A proline sat in the middle of the site, presenting its nonpolar ring at the start of a short helix, just past a loop with exposed backbone groups. It belonged to our target, the long-chain acyl-CoA thioesterase FadM from the Terrabacteria group.

Here was the target sequence: MDPRTHHQHQIIVRAEDIDELEHVNNTVYLRYIEDVVVAHAARVGMGFPVLKALGVIPVVYQHVIRYHRPAVLGDRLEVSTQITAFKGFRASRHNEVRRVADHALLVECDTDWVWIDAVRGRPKAVPLAIQEAFGVMGLEAPPKT

And here was the starting design, a helical minibinder of 70 residues: DEEENFREALQELVDMYRKLKEKIKEGGGEDPNVIIKYEYVKNSLKTLARILKEKGYTEMLEEAEKVLSQ

Co-folded model of the target and the binder:
Amino acid sequence: MDPRTHHQHQIIVRAEDIDELEHVNNTVYLRYIEDVVVAHAARVGMGFPVLKALGVIPVVYQHVIRYHRPAVLGDRLEVSTQITAFKGFRASRHNEVRRVADHALLVECDTDWVWIDAVRGRPKAVPLAIQEAFGVMGLEAPPKT
Amino acid sequence: DEEENFREALQELVDMYRKLKEKIKEGGGEDPNVIIKYEYVKNSLKTLARILKEKGYTEMLEEAEKVLSQ
Repeated sequence: MDPRTHHQHQIIVRAEDIDELEHVNNTVYLRYIEDVVVAHAARVGMGFPVLKALGVIPVVYQHVIRYHRPAVLGDRLEVSTQITAFKGFRASRHNEVRRVADHALLVECDTDWVWIDAVRGRPKAVPLAIQEAFGVMGLEAPPKT
Repeated sequence: DEEENFREALQELVDMYRKLKEKIKEGGGEDPNVIIKYEYVKNSLKTLARILKEKGYTEMLEEAEKVLSQ
């Protein structure tokens, strides 16, 4: 697998992430995932200012998220994102949140993205430079499911 | 409009790059998060420079290259 298609980093669960049940709030996991996706883009040289200058904006079309086990205060988590499909104006990612201590899969999320024209707001095929930076030239179209 | 969009992107990235470089000089280089952000901003600025070159925006390209060489 081309290393340009994948990114991961570790975080520590903070008190502000915790709800009244003493677990990470379910909506916070999407923030963890968004952060690793932003870091991925920046690492490959496609930070948001570059994308906007190239005239495209990635927009989430759909998240399918599954919560297997909760994270708690002080947990060290590995948050990862893998581009699984990329064609035209569509992309898909498989994202995971795992606890480092026991390798438990806490949350998994499949995200479908649509690239849109930054000015007109309509779907736009992404420039080749962006595809090359993410190493997606050989990937298949997003699955039908 | 295209040139203006590139100028805005250049200014934003140069500002971020300079701030992070300054933080590193002041001892912030002990923070791995500062170093990582610096490298990521640097990568985006390099990408923008390549695009500026391909599109013939010579003055902006020279500015980007000067900042990266410092």

Every structure and outcome you will meet was computed, and none was measured.

The binder's first helix lay against that proline, Pro49, and the nearby Ala53. Its second helix ran across the target from Ala39 to Leu54. Each candidate was made from the best design so far, the incumbent, and compared with it.

The first candidate combined F6Y and Y40L. The binder's Phe6 had rested on target Ala53, and its Tyr40 on target Ala39, Ala42 and Arg43. Predicted affinity was far lower, and no reliable binding pose emerged. Losing the broad ring at position 40 was a plausible cause, though the pair could not settle that.

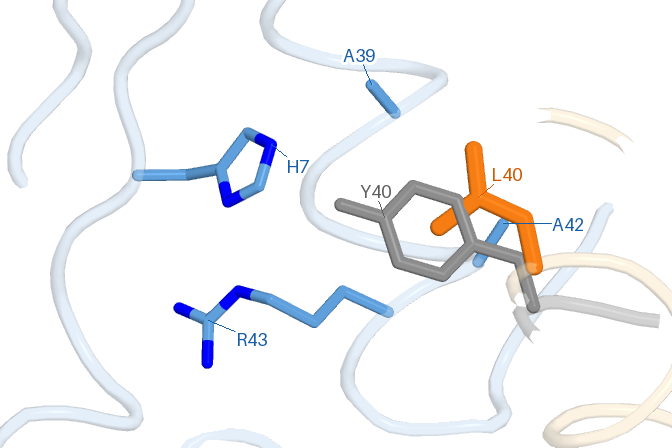
Y40L is shown near target His7, Ala39, Ala42 and Arg43, with the old side chain gray, the new one orange and target residues blue. Throughout, dashed lines are the polar contacts of just the one model drawn; the text counts only contacts that most of the models share.

Next, T47S removed a methyl group from a threonine that touched target Gly45 and Met46 and hydrogen-bonded to the Gly45 backbone. Predicted affinity hardly moved, so the threonine stayed. Serine kept the bond and lost the Met46 contact, which apparently had contributed little.

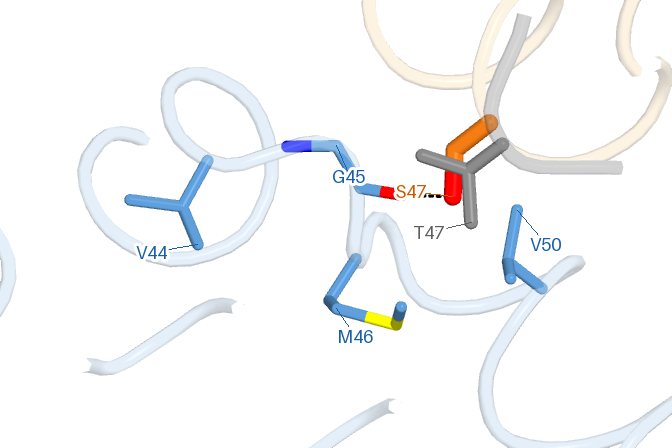
T47S is shown beside target Gly45 and Met46.

Then came F6Y, N43Y and I51T. On the target, Phe6 had touched Ala53, Asn43 had hydrogen-bonded to the Arg43 backbone, and Ile51 had leaned on Leu54. This was a far poorer predicted binder. It could not be placed with confidence, leaving no contacts to explain why.

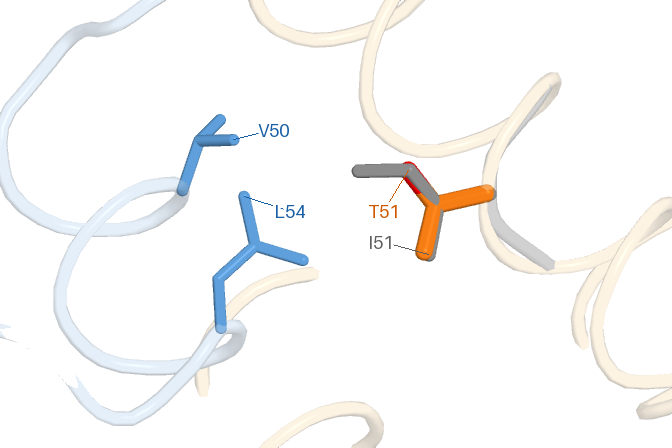
I51T is laid onto the earlier design's pose, near target Val50 and Leu54.

N5R lengthened a binder residue that only grazed target Ala53. The candidate was predicted to bind better and became the incumbent. Arg5 donated a hydrogen bond to the Ala53 backbone, probably because it could reach a carbonyl left exposed where the target helix ended.

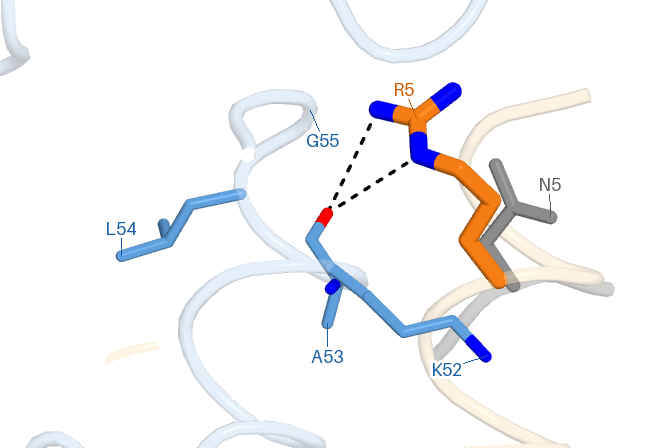
N5R is shown with target Lys52, Ala53, Leu54 and Gly55.

With Arg5 in place, S44G, T47M and S69A arrived together. Ser44 and Thr47 had hydrogen-bonded to the target backbone at Gly47 and Gly45 respectively, while Ser69 had no lasting contact. Predicted affinity was far higher, and all three were carried forward. Both bonds were gone, but Met47 lay along target Gly45 and Met46, and Gly44 brushed target Gly45 and Val50. Ala69 stayed clear, while Arg5 gained packing against target Ala53. Perhaps glycine let the helix settle closer while methionine covered more of the loop, although neither was tested alone.

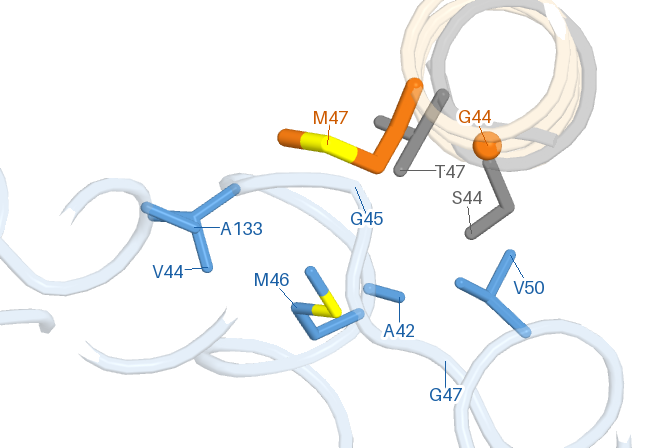
T47M and S44G are shown against target Gly45, Met46, Gly47 and Val50.

The next candidate carried R5Y, A9T and Y40H. Arg5 by then bonded to the backbone of target Lys52 and Ala53, Ala9 sat on target Pro49, and Tyr40 spanned target Ala39, Ala42 and Arg43. It was predicted to bind far worse. Thr9 gained a hydrogen bond to the Pro49 backbone, but Tyr5 lost the arginine's bonds and His40 missed Ala39. The losses seemed to outweigh the gain.

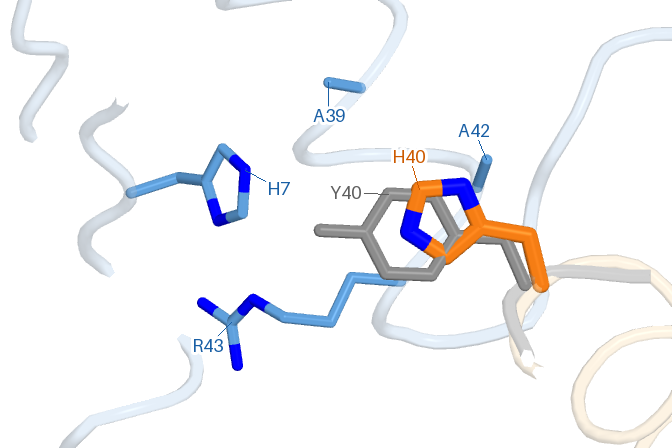
Y40H is shown among target His7, Ala39, Ala42 and Arg43.

M16Q and I51L changed a methionine with no persistent contact and the isoleucine on target Leu54. The result was a better predicted binder, and it took over as incumbent. Gln16 skimmed target Pro49, and Leu51 still met Leu54. Leucine's shape may have suited that nonpolar patch, but the contacts did not clearly explain the gain.

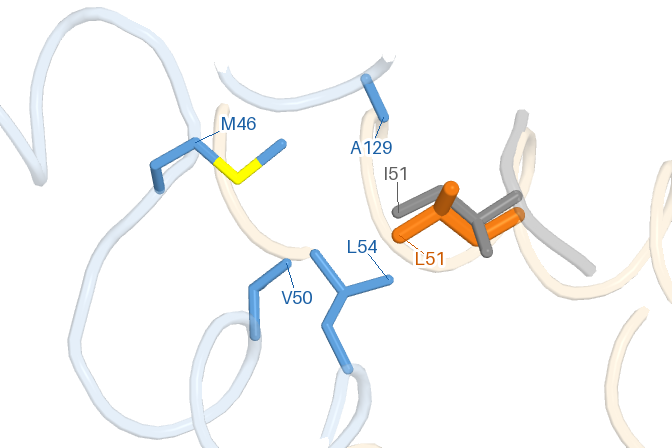
I51L is shown near target Met46, Val50, Leu54 and Ala129.

F6V, Y40V and G44Y replaced the ring on target Ala53, the glycine beside the target loop, and Tyr40, which in this incumbent also hydrogen-bonded to target His7. Predicted affinity was much lower, with no trustworthy pose. Removing two rings while putting bulk into a tight space could have spoiled the fit.

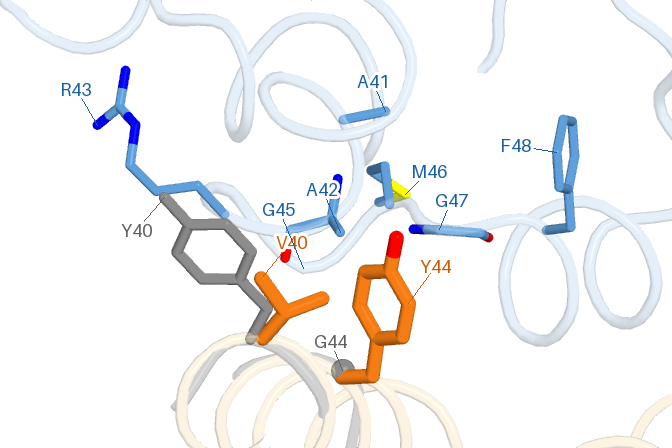
G44Y and Y40V are laid onto the earlier design's pose, near target Ala42, Arg43, Gly45 and Gly47.

A9L, Y40L and M47N altered the residues covering target Pro49, the Ala39 to Arg43 patch, and Gly45 and Met46. This candidate was predicted to bind far worse. No convincing arrangement was found, so the blame could not be divided.

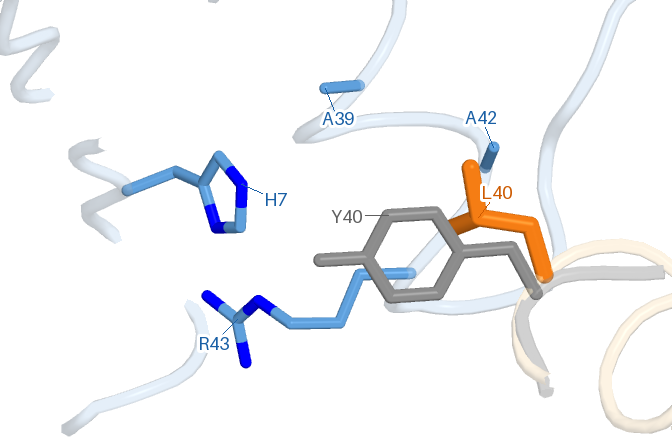
Y40L is laid onto the earlier design's pose, by target His7, Ala39, Ala42 and Arg43.

I36T and G44D changed an isoleucine without stable contacts and the glycine that brushed target Gly45 and Val50. Predicted affinity was lower. Asp44 bonded to the target's Gly47 backbone and touched Val50, yet Tyr40 lost target His7 and Arg43, and the binder's Arg50 lost its salt bridge to target Glu132. Since Thr36 remained out of contact, making room for aspartate may have displaced the helix.

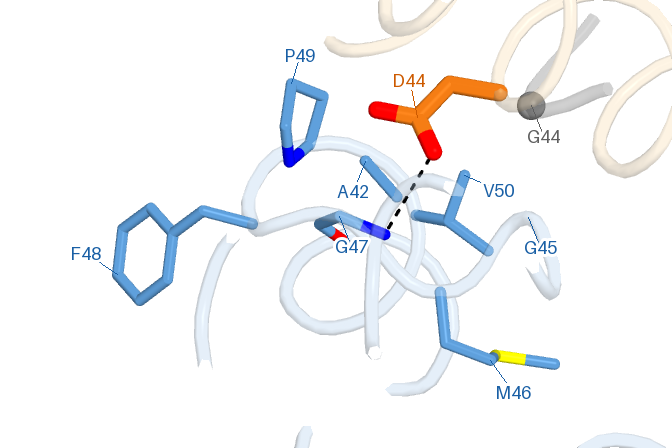
G44D is shown beside target Gly45, Gly47 and Val50.

L51A, on its own, shortened the side chain resting on target Leu54. That made a poorer predicted binder. Alanine scarcely reached Leu54, Arg5 lost its hold on target Ala53, and Tyr40 lost its bond to target His7, suggesting that leucine helped steady the whole interface.

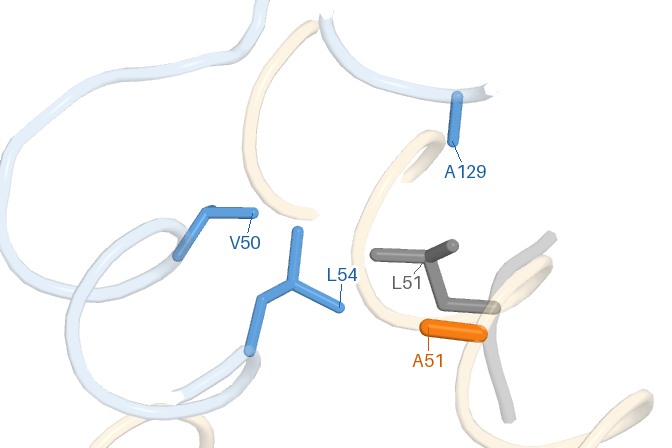
L51A is shown with target Val50, Leu54 and Ala129.

Another single substitution, Y40I, replaced the tyrosine that bonded to target His7 and covered Ala39, Ala42 and Arg43. Predicted affinity was far lower. Isoleucine retained only Ala42, presumably because it had neither a flat ring to span the patch nor a hydroxyl for the histidine.

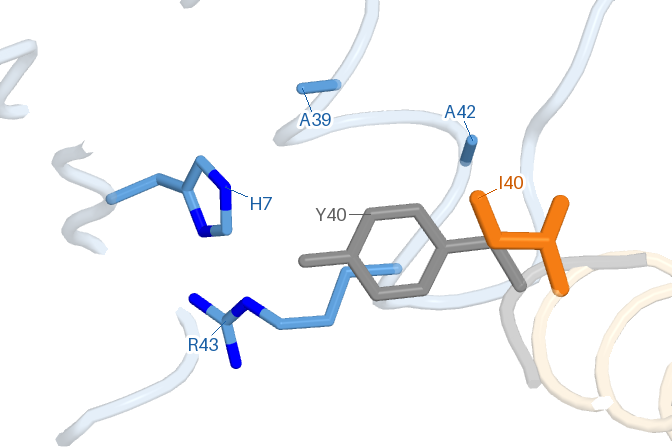
Y40I is shown facing target His7, Ala39, Ala42 and Arg43.

R5L and N43L put leucines where the binder had hydrogen-bonded to the target backbone, at Lys52 and Ala53 and at Arg43. The pair was predicted to bind much worse. Leu5 rested on Lys52, Leu43 made only glancing contacts, and the links to target His7 and Glu132 disappeared. Leucine side chains cannot donate hydrogen bonds, which was the likely problem.

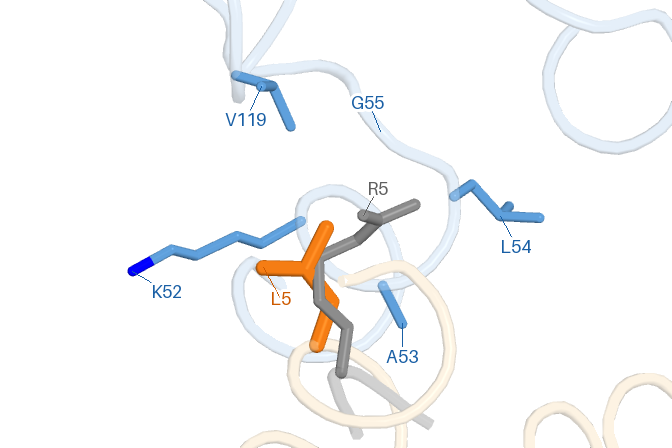
R5L is shown near target Lys52, Ala53 and Gly55.

A9I and L13F enlarged two binder residues on target Pro49. They gave a far poorer predicted binder. Both kept the proline, with Ile9 adding target Ala53 and Phe13 adding target Val50, but Arg5 no longer packed against Ala53, nor the binder's Glu12 against Pro49. The extra bulk may have propped the first helix away.

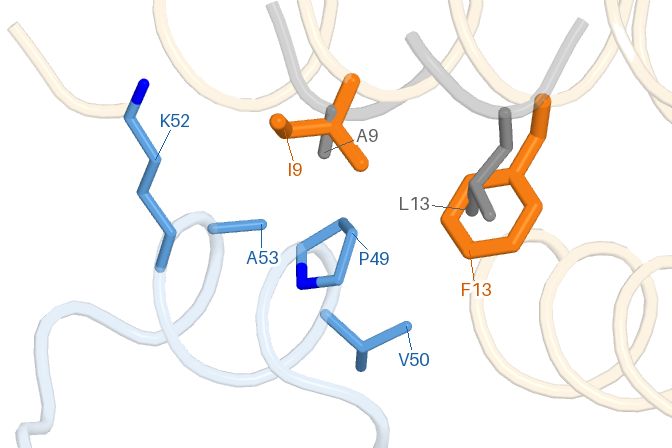
A9I and L13F are shown around target Pro49, Val50 and Ala53.

N43Y, L48W and R50K followed. The old residues had, in that order, bonded to the target's Arg43 backbone, grazed its Ala53 and paired with its Glu132. Predicted affinity was much lower, and the binder had no dependable placement. Crowding by two large rings was one possible reason.

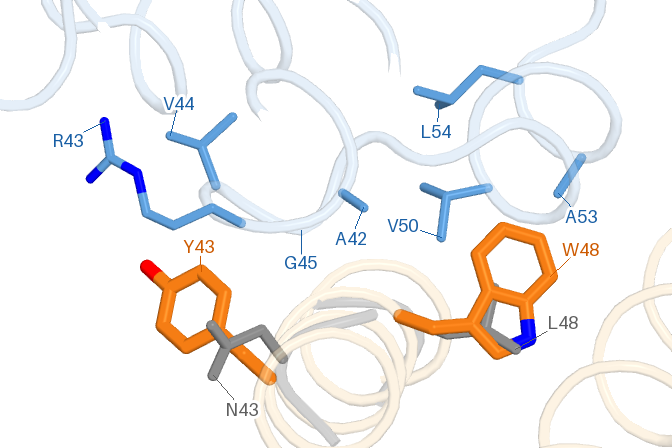
N43Y and L48W are laid onto the earlier design's pose, near target Arg43, Gly45, Val50 and Ala53.

Q16V replaced the glutamine that skimmed target Pro49. The candidate was predicted to bind about equally well, and the incumbent stood. Valine made no lasting contact, so this position seemed peripheral.

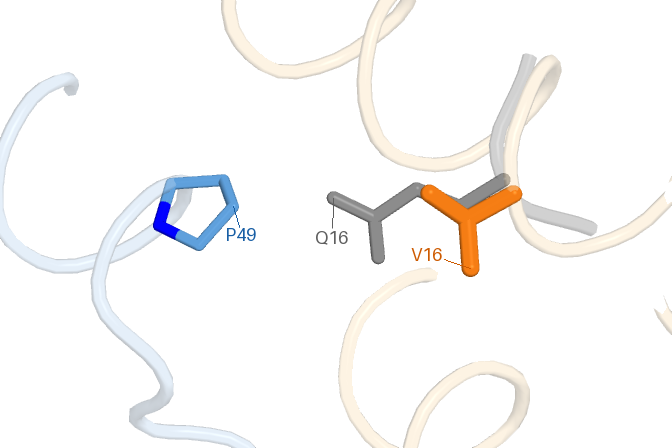
Q16V is shown with target Pro49.

R5E, N43H and M47L changed the hydrogen-bond donors to target Lys52, Ala53 and Arg43, along with the methionine over target Gly45 and Met46. This was a much poorer predicted binder, lacking any credible pose. Glutamate would be a poor partner for backbone carbonyls, though its effect was not isolated.

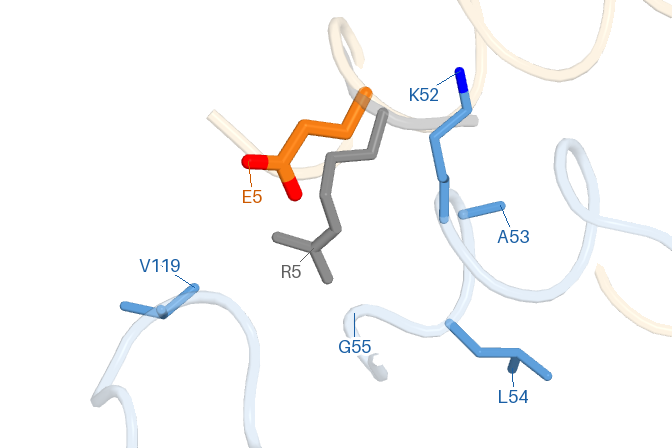
R5E is laid onto the earlier design's pose, beside target Lys52, Ala53 and Gly55.

R5Q, F6W and M47I replaced the two residues on target Ala53 and that same methionine. Predicted affinity came out far lower. Trp6 added target Leu54, but Gln5 made only faint contact, Ile47 lost target Met46, and Tyr40 lost target His7. Shorter reach at positions 5 and 47 may have been responsible.

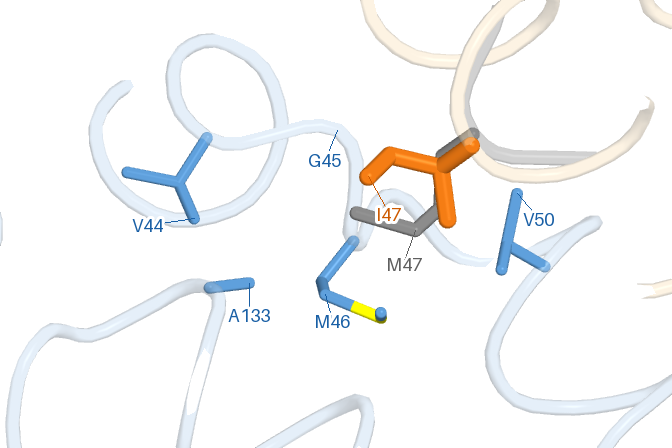
M47I is shown against target Val44, Gly45 and Met46.

F6Y alone added a hydroxyl to the ring on target Ala53. Predicted affinity was essentially unchanged, and phenylalanine stayed. Tyrosine made the same contact, which suggested that the earlier candidates carrying F6Y had suffered from their other substitutions.

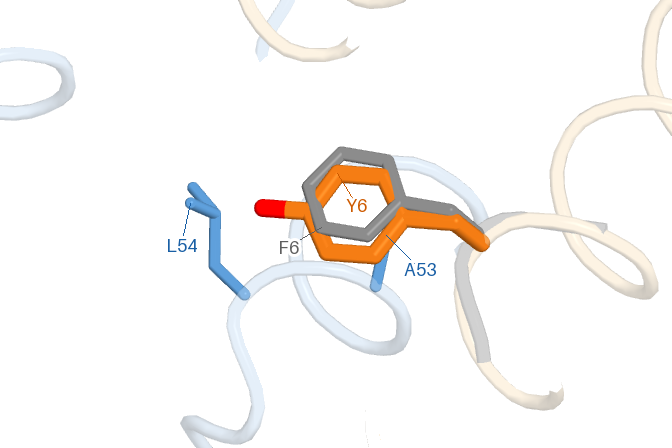
F6Y is shown beside target Ala53 and Leu54.

The best design overall therefore carried N5R, M16Q, S44G, T47M, I51L and S69A. It had a confidently modelled interface and was predicted to bind far better than the start.

Its sequence was: DEEERFREALQELVDQYRKLKEKIKEGGGEDPNVIIKYEYVKNGLKMLARLLKEKGYTEMLEEAEKVLAQ

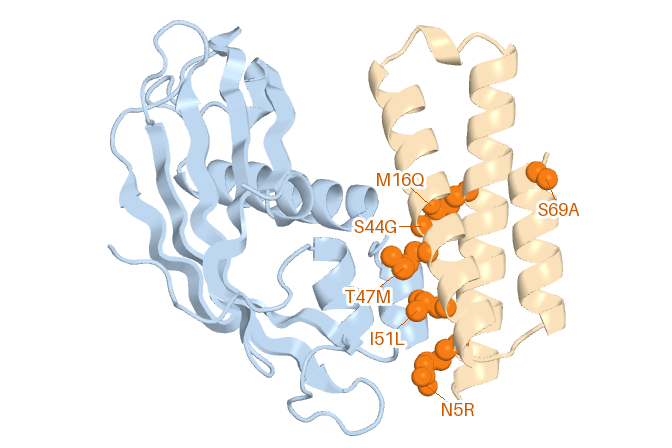
The whole final complex is shown with the target pale blue, the binder pale orange and the side chains that differ from the start as orange spheres.

So what did this target want? On the binder's first helix, the predictions favored a long hydrogen-bond donor, Arg5, for the backbone of target Lys52 and Ala53, with phenylalanine or tyrosine at position 6. Around target Pro49 they favored the modest fit of Ala9, Glu12 and Leu13 over enlarging positions 9 and 13 together.

On the second helix, they favored Tyr40 across target Ala39, Ala42 and Arg43, with its bond to His7, and a full-sized nonpolar residue, Leu51, against target Leu54. With support only from combined substitutions, they also favored Gly44 and Met47 along the target loop, Asn43 for the target's Arg43 backbone, and Arg50 opposite its Glu132. The things to avoid were replacing Tyr40, trimming Leu51, removing the donors to the target backbone, and adding bulk that bought one new contact at the cost of those around it.